Designing a nanobody against CowN

This site on CowN, the N(2)-fixation sustaining protein of Cyanophyceae, poses a problem of mixed chemistry. Its helices and an adjoining loop set positive and negative charges beside aromatic rings and neutral amides, and a binder must accommodate them together.

Target sequence: MSQQNINRYISFEGTDCEEKSCRIIDYIKQYIENPPHPSRWSNYFRDKLESSLALGQDELFVVCSQMNNVRSLFREYKNTEALNLLEQVEEDCC

Starting nanobody: EVQLVESGGGTVQPGGSLRLSCEVSGTIISRYISGWDRQAPGKQRELVATISTNGSTEYADSVKGRFAISRDKDKNTVYLEMNNLKPEDTAVYYCDVLFDPSLFSEGEISWGQGTQVTVSS

Co-folded model of the target and the binder:
């Protein structure tokens, strides 16, 4: 197994920060596109997410730099699955 | 110190219109996401309209097509135009601003004192 494959394997199962952060971004996008009710946080991310990605910031950077705001969004929509995932990313990846 | 003062509430008949105003002092409103919440007696507060720094708007389903949020940066004021009012719109209406989180470590919401809107036949 090449060193590159070993590094991907190690990150794939235990603390795959890139995959987890992408899943968090997917949750945010769902709330931007189809908010169940109006939210200052979904409206904030509607503006902010596009500009952050346009600046070349990757998903993990966006999630870590916006952690409390993402938490507020997920709490407002009561998404416990997303909140649990966010906590994993905060603990392991930020 | 940021202060928000709501005005323009009152009593109207069903089908009537009101325009609420929220004057903001102590800061520049263009840096904030603004919104209007309402709270009827015995109900939880609900966000009815919000406007982002770029002008994007969101509305509660119950007010879509009847309410319009806007702001005037020169007057540092946020507005809520309310048309075709219904008895279920009766509530205290609160203006709010959410500070841009990129300027602070996390977003904080400031609230006004509220203005009463009563829709009665």
């Amino acid at each position: 197994m090449s060193q590159q494959n070993i590094n991907r394997y190690i990150s794939f199962e235990g603390t795959d920060c890139e995959e987890k952060s992408c899943r968090i971004i997917d949750y945010i996008k769902q709330y931007i596109e189809n908010p169940p009710h109006p939210s200052r946080w979904s409206n904030y991310f509607r503006d902010k997410l596009e500009s952050s990605l346009a600046l070349g910031q990757d998903e993990l950077f966006v999630v870590c730099s916006q952690m409390n705001n993402v938490r507020s969004l997920f709490r407002e929509y009561k998404n416990t699955e997303a909140l649990n995932l966010l906590e994993q990313v905060e603990e392991d990846c930020c | 110190e940021v202060q928000l003062v709501e005005s323009g509430g009152g009593t109207v008949q069903p089908g009537g219109s009101l325009r609420l105003s929220c004057e903001v002092s102590g800061t520049i409103i263009s840096r904030y996401i603004s919104g209007w919440d309402r709270q009827a007696p015995g109900k939880q507060r609900e966000l009815v309209a919000t406007i982002s720094t770029n002008g994007s708007t969101e509305y509660a389903d119950s007010v879509k097509g009847r309410f319009a949020i806007s702001r005037d940066k020169d007057k540092n004021t946020v507005y809520l135009e309310m048309n075709n009012l219904k008895p279920e719109d009766t509530a205290v209406y609160y203006c709010d601003v959410l500070f841009d989180p990129s300027l602070f470590s996390e977003g904080e919401i400031s609230w006004g004192q509220g203005t009463q809107v009563t829709v009665s036949s």

All structures and binding effects here are computed, not measured. Residues are numbered sequentially along each chain, without an antibody numbering scheme. Each design is made from, and compared with, the best so far, called the parent.

1. Q: Is the design with D100Q and L103P a stronger binder, a weaker binder, or unchanged?

A: A stronger binder, by prediction, and it becomes the parent. In CDR3, Leu103 has no stable contact, whereas Pro103 makes a backbone hydrogen bond with target Lys48. Binder position 100 only grazes the target either way. The nanobody shifts, bringing its Phe104 against target Phe61. Proline may stiffen the loop usefully, but neither mutation is tested alone.

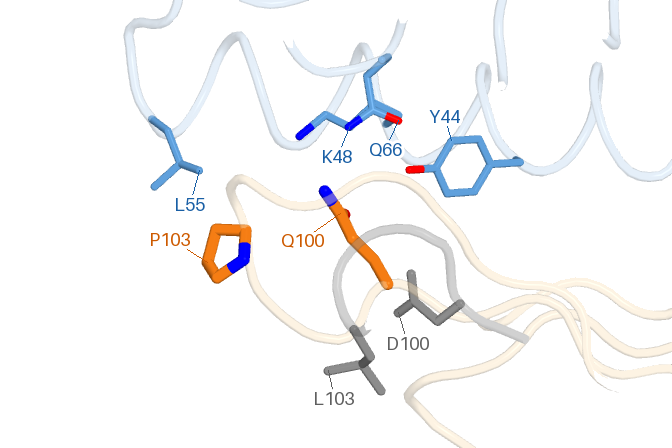
D100Q and L103P, with old side chains gray, new ones orange, and target Tyr44, Lys48, Leu55 and Gln66 blue. The close-ups each come from a single predicted structure, whose polar contacts are dashed; the text goes by what most predictions agree on, which may be fewer bonds.

2. Q: Suppose G107A is introduced. What happens to binding?

A: It probably weakens, so the parent stays. Gly107 in CDR3 makes backbone hydrogen bonds with target Tyr44 and Asn69. Alanine adds packing against target Trp41 and Tyr44 but loses the Tyr44 bond, suggesting that even a methyl group hinders the backbone's approach.

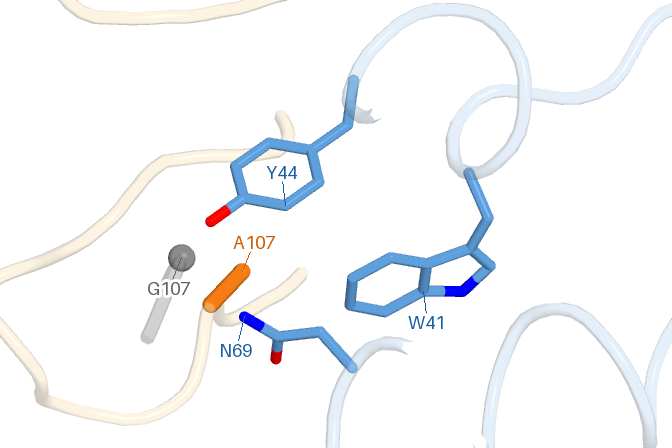
G107A beside target Trp41, Tyr44 and Asn69.

3. Q: What happens to binding when the nanobody carries E106D?

A: Binding probably deteriorates, and the mutation is dropped. Glu106 in CDR3 hydrogen-bonds to the backbone of target Met67, Asn68 and Asn69, and to the Asn68 side chain. Aspartate contacts only Asn68. It keeps the charge but, being one carbon shorter, apparently cannot reach that backbone.

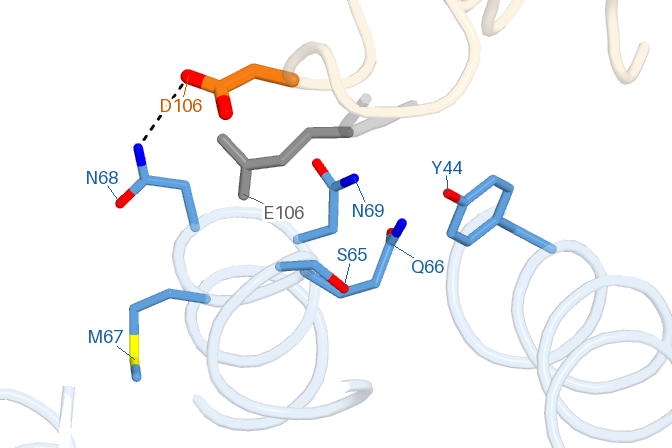
E106D with target Tyr44 and Ser65 through Asn69.

4. Q: Is N54S likely to compromise the nanobody's hold?

A: Yes, a looser hold is predicted, and the parent stays. In CDR2, serine hydrogen-bonds to target Asp47, where asparagine has no lasting contact. However, the nanobody shifts, parting its Leu98 from target Tyr44 and breaking its Pro103 bond to target Lys48. Those losses may outweigh the gain.

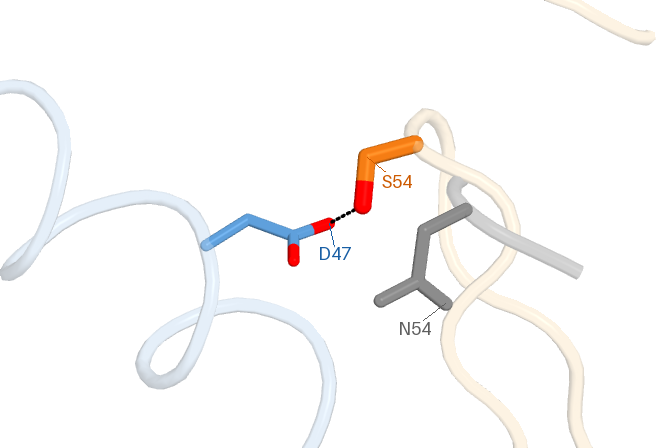
N54S beside target Asp47.

5. Q: Do I33V, N54S and E58Q make this a weaker binder?

A: No, a stronger one is predicted, and all three carry forward. Binder Glu58 only rests against target Pro38, while Gln58 also meets Asn43 and hydrogen-bonds to Ser42 and the Ser39 backbone. In CDR1, Val33 adds packing with target Arg40, and binder Ser54 again bonds to target Asp47 as the pose shifts. Since N54S alone fares worse, one or both companions probably make the difference.

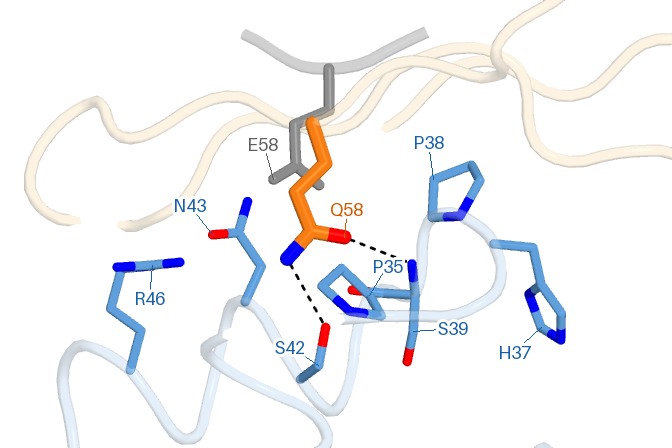
E58Q among target residues including Pro38, Ser39, Ser42 and Asn43.

6. Q: Where does the design with S54D, S56K and Y59D belong: stronger binder, weaker binder, or no change?

A: A much weaker binder, by prediction, so it is discarded. In CDR2, Asp54 loses serine's hydrogen bonds to target Asp47. Binder Lys56 gives up a backbone bond with target Asn43 and brings positive charge near target Arg46. Binder position 59 remains peripheral. Repulsion between like charges is a plausible cause.

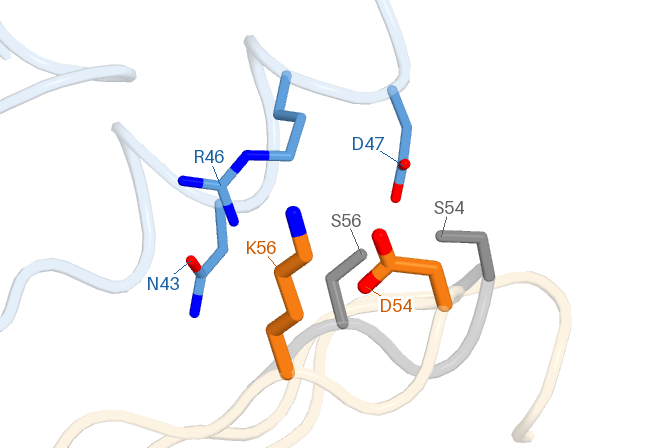
S56K and S54D near target Asn43, Arg46 and Asp47.

7. Q: Suppose the binder receives D96T. How does its binding respond?

A: It likely improves, giving a new parent. Asp96 in CDR3 packs against target Arg40 and forms a salt bridge, while threonine makes a hydrogen bond instead. Framework Asp37 also pairs with this arginine in the starting design, so a second acid may not repay the cost of shedding its water.

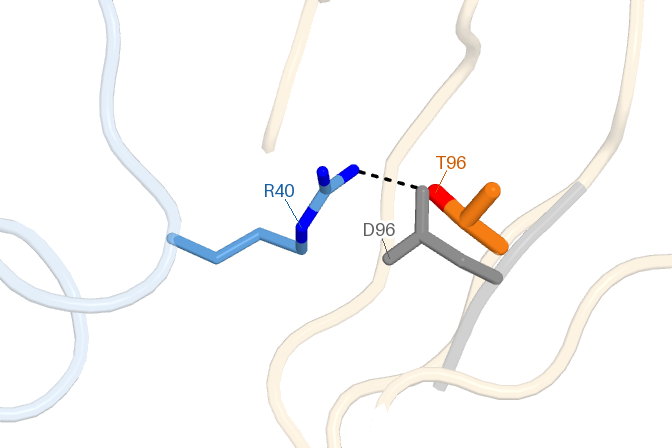
D96T beside target Arg40.

8. Q: What happens to binding with S52Q, T96E and S105L?

A: Binding probably deteriorates, and none is kept. Binder Gln52 hydrogen-bonds to target Arg46 instead of Asp47, binder Glu96 restores the salt bridge with target Arg40, and binder Leu105 gains a backbone bond with target Gln66. Yet the nanobody moves, and its Val33 and Leu47 lose their packing against Arg40, which may cost more than the new bonds supply.

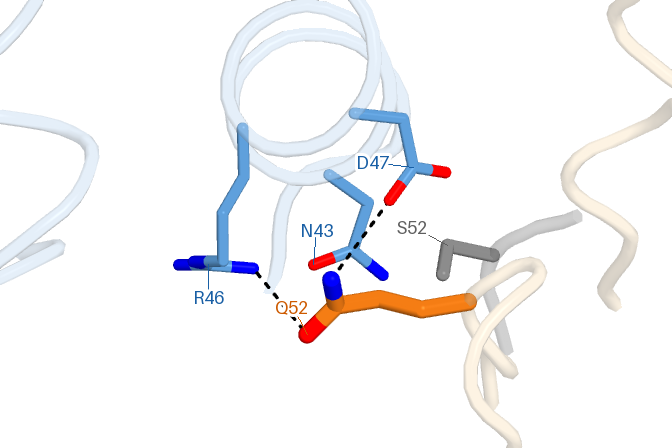
S52Q with target Asn43, Arg46 and Asp47.

9. Q: Are I29V, S56T and E106D likely to compromise the hold on CowN?

A: Unlikely; the hold probably tightens, and this becomes the parent. Binder Thr56 adds packing against target Arg46, while binder position 29 stays out of steady contact. Unlike in design 3, binder Glu106 here only leans on target Asn68, so aspartate has no backbone bonds to forfeit and gains a hydrogen bond. Binder Pro103 and Phe104 also re-engage the target. This altered setting may explain why E106D is now accommodated, though its own contribution is unknown.

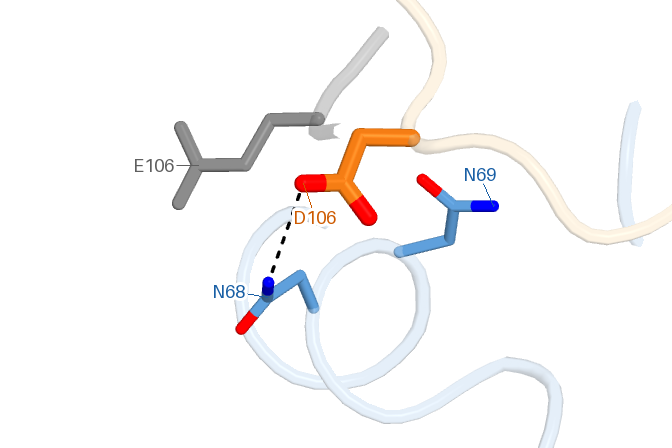
E106D beside target Asn68 and Asn69.

10. Q: Do I51V, L98R and P103L make the nanobody a weaker binder?

A: Yes, far weaker by prediction, and the parent stays. No reliable bound arrangement emerges, so the new contacts are unknown. In the parent, Ile51 is marginal, Leu98 lies against target Arg40, Trp41 and Tyr44, and Pro103 bonds with target Lys48 and Gln66. Placing arginine beside arginine, or loosening the loop, could be responsible.

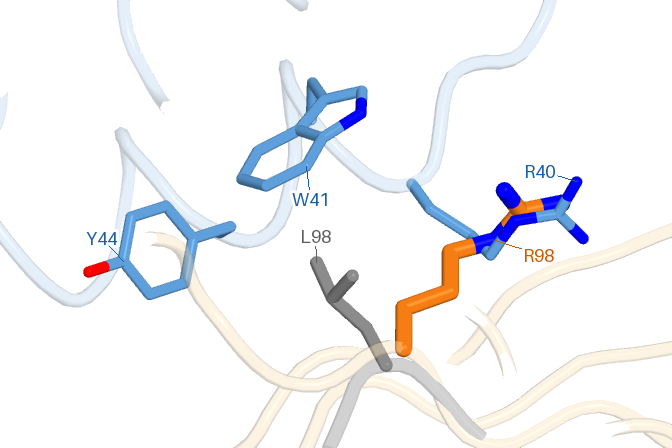
L98R laid onto the parent's pose, with target Arg40, Trp41 and Tyr44.

11. Q: Which bin fits V33I, S52D and T96W: stronger binder, weaker binder, or no change?

A: Weaker binder, by a wide predicted margin, so none carries forward. This design cannot be placed on the target with confidence either. Tryptophan may be too bulky where binder Thr96 bonds to target Arg40, and binder Asp52 may repel target Asp47. Isoleucine already fits at binder position 33 in earlier parents, making it a less likely cause.

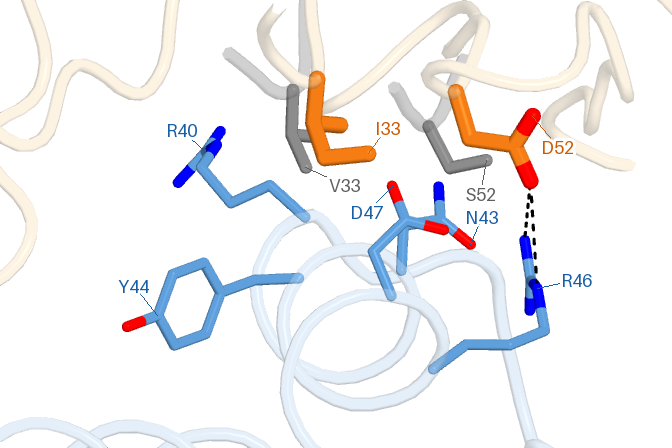
V33I and S52D with target Arg40, Asn43, Tyr44, Arg46 and Asp47.

12. Q: Suppose D106F and I109L are introduced. What becomes of binding?

A: It probably weakens sharply, and both are dropped. Binder Phe106 still touches target Asn68, but its ring cannot replace aspartate's hydrogen bond. Binder Leu109 meets target Arg40 as isoleucine does. CDR3 also loses contacts with target Tyr44, Lys48 and Phe61, suggesting a disturbance along the loop.

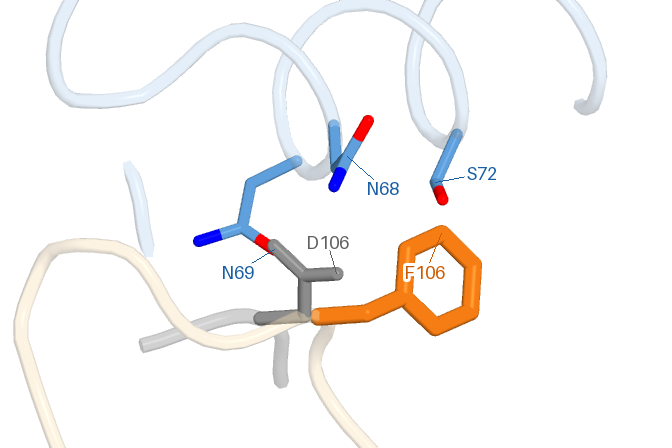
D106F near target Asn68, Asn69 and Ser72.

13. Q: What happens to binding when the nanobody carries T56S?

A: Binding probably stays level, and the parent is retained. Both residues make the backbone bond with target Asn43 and lie against target Arg46, so threonine's extra methyl group seems dispensable.

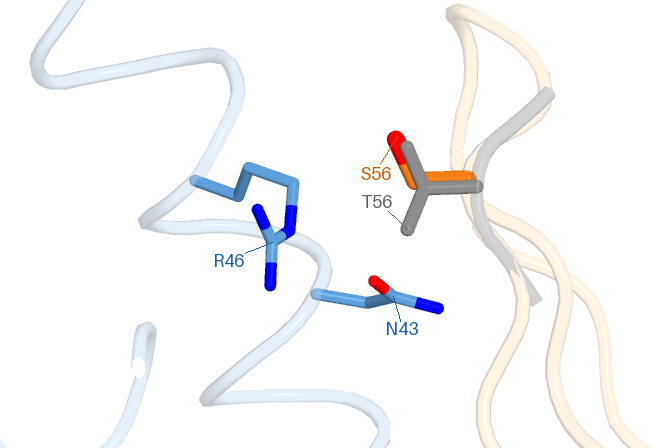
T56S beside target Asn43 and Arg46.

14. Q: Are T56I, Q58E and Q100E likely to compromise the binder's hold?

A: Yes, probably severely, so the parent stays. Binder Ile56 and Glu100 keep their predecessors' contacts. Binder Glu58 gains a salt bridge with target Arg46 but loses hydrogen bonds to Ser42 and Asn43, perhaps because glutamate lacks glutamine's donor group. CDR3 also loses backbone bonds with target Lys48, Gln66 and Asn69, and no single mutation can be blamed.

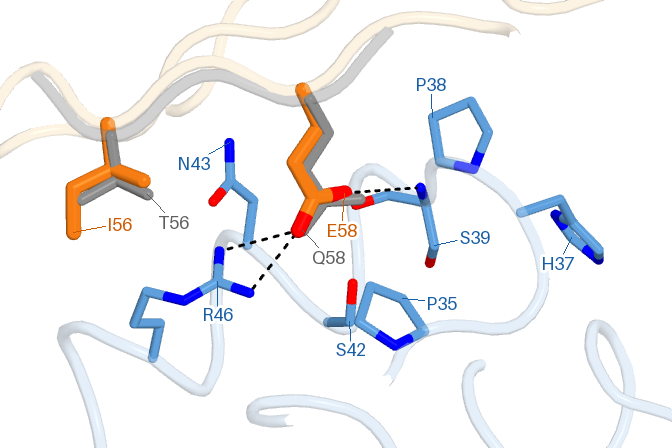
Q58E and T56I with target residues including Ser42, Asn43 and Arg46.

15. Q: Do T53S, Q58N and I109L make this a weaker binder?

A: Yes, it is predicted to be much weaker and is set aside. Binder Asn58 only brushes target Pro38 and Asn43, apparently too short for glutamine's hydrogen bonds. Binder Ser53 keeps a hydrogen bond to target Asp47 but loses threonine's packing and backbone bond. Binder Leu109 still meets target Arg40, although its presence in design 12 as well leaves it under suspicion.

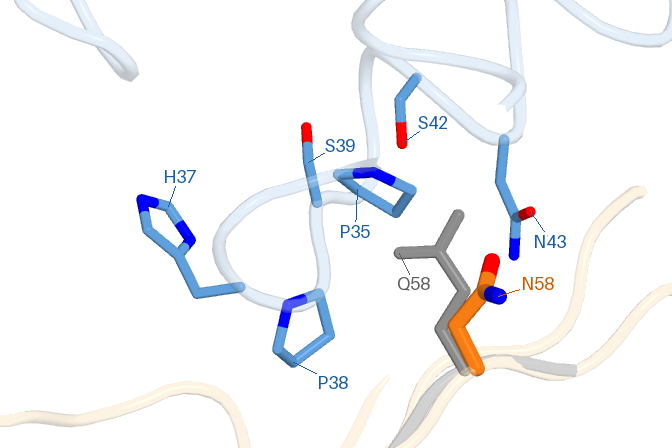
Q58N with target residues including Pro38, Ser39, Ser42 and Asn43.

16. Q: How does the design with V33N, T53K and S54R sort: stronger binder, weaker binder, or no change?

A: Weaker binder, as modelled, and the parent stays. Binder Arg54 gains a salt bridge with target Glu50 and a hydrogen bond to target Ser51, but binder Lys53 nearly loses touch with target Asp47. Binder Asn33 trades valine's packing against target Arg40, Asn43 and Tyr44 for a bond to the Arg40 backbone. Gains at the rim apparently cannot offset these central losses.

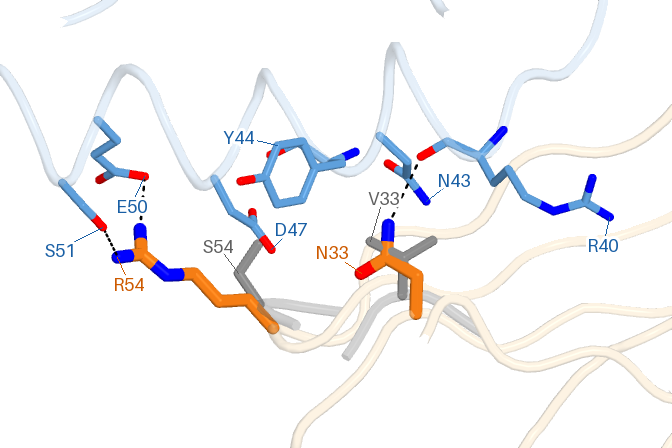
V33N and S54R with target Arg40, Asn43, Tyr44, Asp47, Glu50 and Ser51.

17. Q: What happens to binding with Q58T, F104L and S105Y?

A: Binding probably deteriorates greatly, and none is kept. Binder Thr58 loses glutamine's hydrogen bonds. In CDR3, Leu104 gives up phenylalanine's packing against target Phe61 and Ser65, and Tyr105 loses the backbone bond with target Asn69. Losing contacts at both ends of the site may explain the size of the drop.

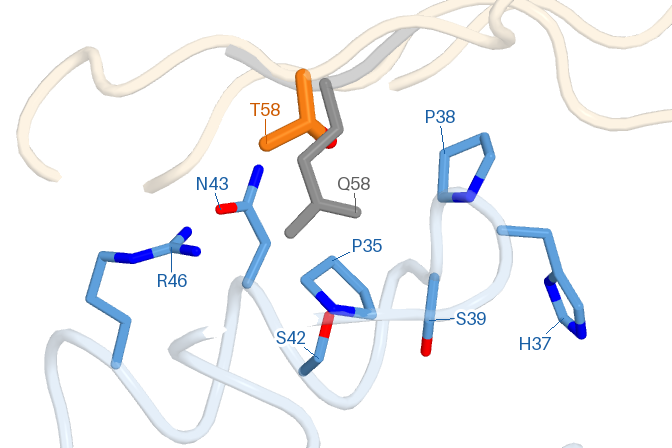
Q58T with target residues including Pro38, Ser42, Asn43 and Arg46.

The best overall is design 9, predicted to bind far better than the start, with a confidently modelled interface. It carries I29V, I33V, N54S, S56T, E58Q, D96T, D100Q, L103P and E106D.

Final sequence: EVQLVESGGGTVQPGGSLRLSCEVSGTIVSRYVSGWDRQAPGKQRELVATISTSGTTQYADSVKGRFAISRDKDKNTVYLEMNNLKPEDTAVYYCTVLFQPSPFSDGEISWGQGTQVTVSS

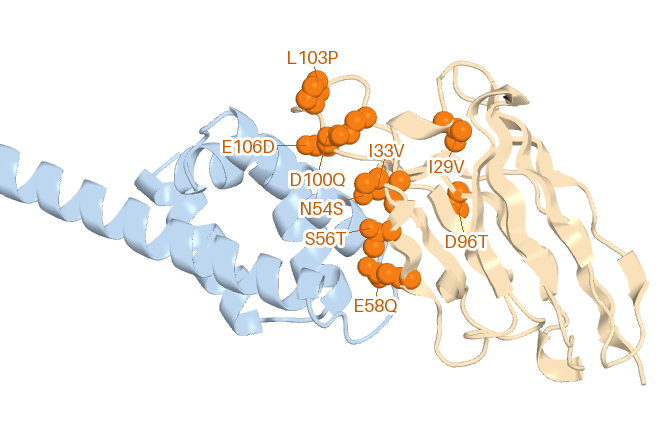
The final complex, with the target pale blue, the binder pale orange, and side chains that differ from the start as orange spheres.

Around target Arg40 and Tyr44, the predictions favor aliphatic packing from binder Val33, Leu47, Leu98 and Ile109, a salt bridge from binder Asp37, and neutral threonine over aspartate at binder position 96. In CDR2, they favor small hydroxyl residues at 52, 53, 54 and 56, facing target Asn43, Arg46 and Asp47. Glutamine at binder position 58 appears to have the reach and hydrogen bonding to suit target Ser39, Ser42 and Asn43, though it is never varied alone.

In CDR3, the favored design uses Pro103 for backbone bonds, aromatic Phe104 against target Phe61, an acid at 106 whose best length seems to depend on the pose, and glycine at 107. The predictions argue against like charges near target Arg40, Arg46 or Asp47, bulky replacements for small polar residues, and new salt bridges that come at the expense of existing packing and hydrogen bonds.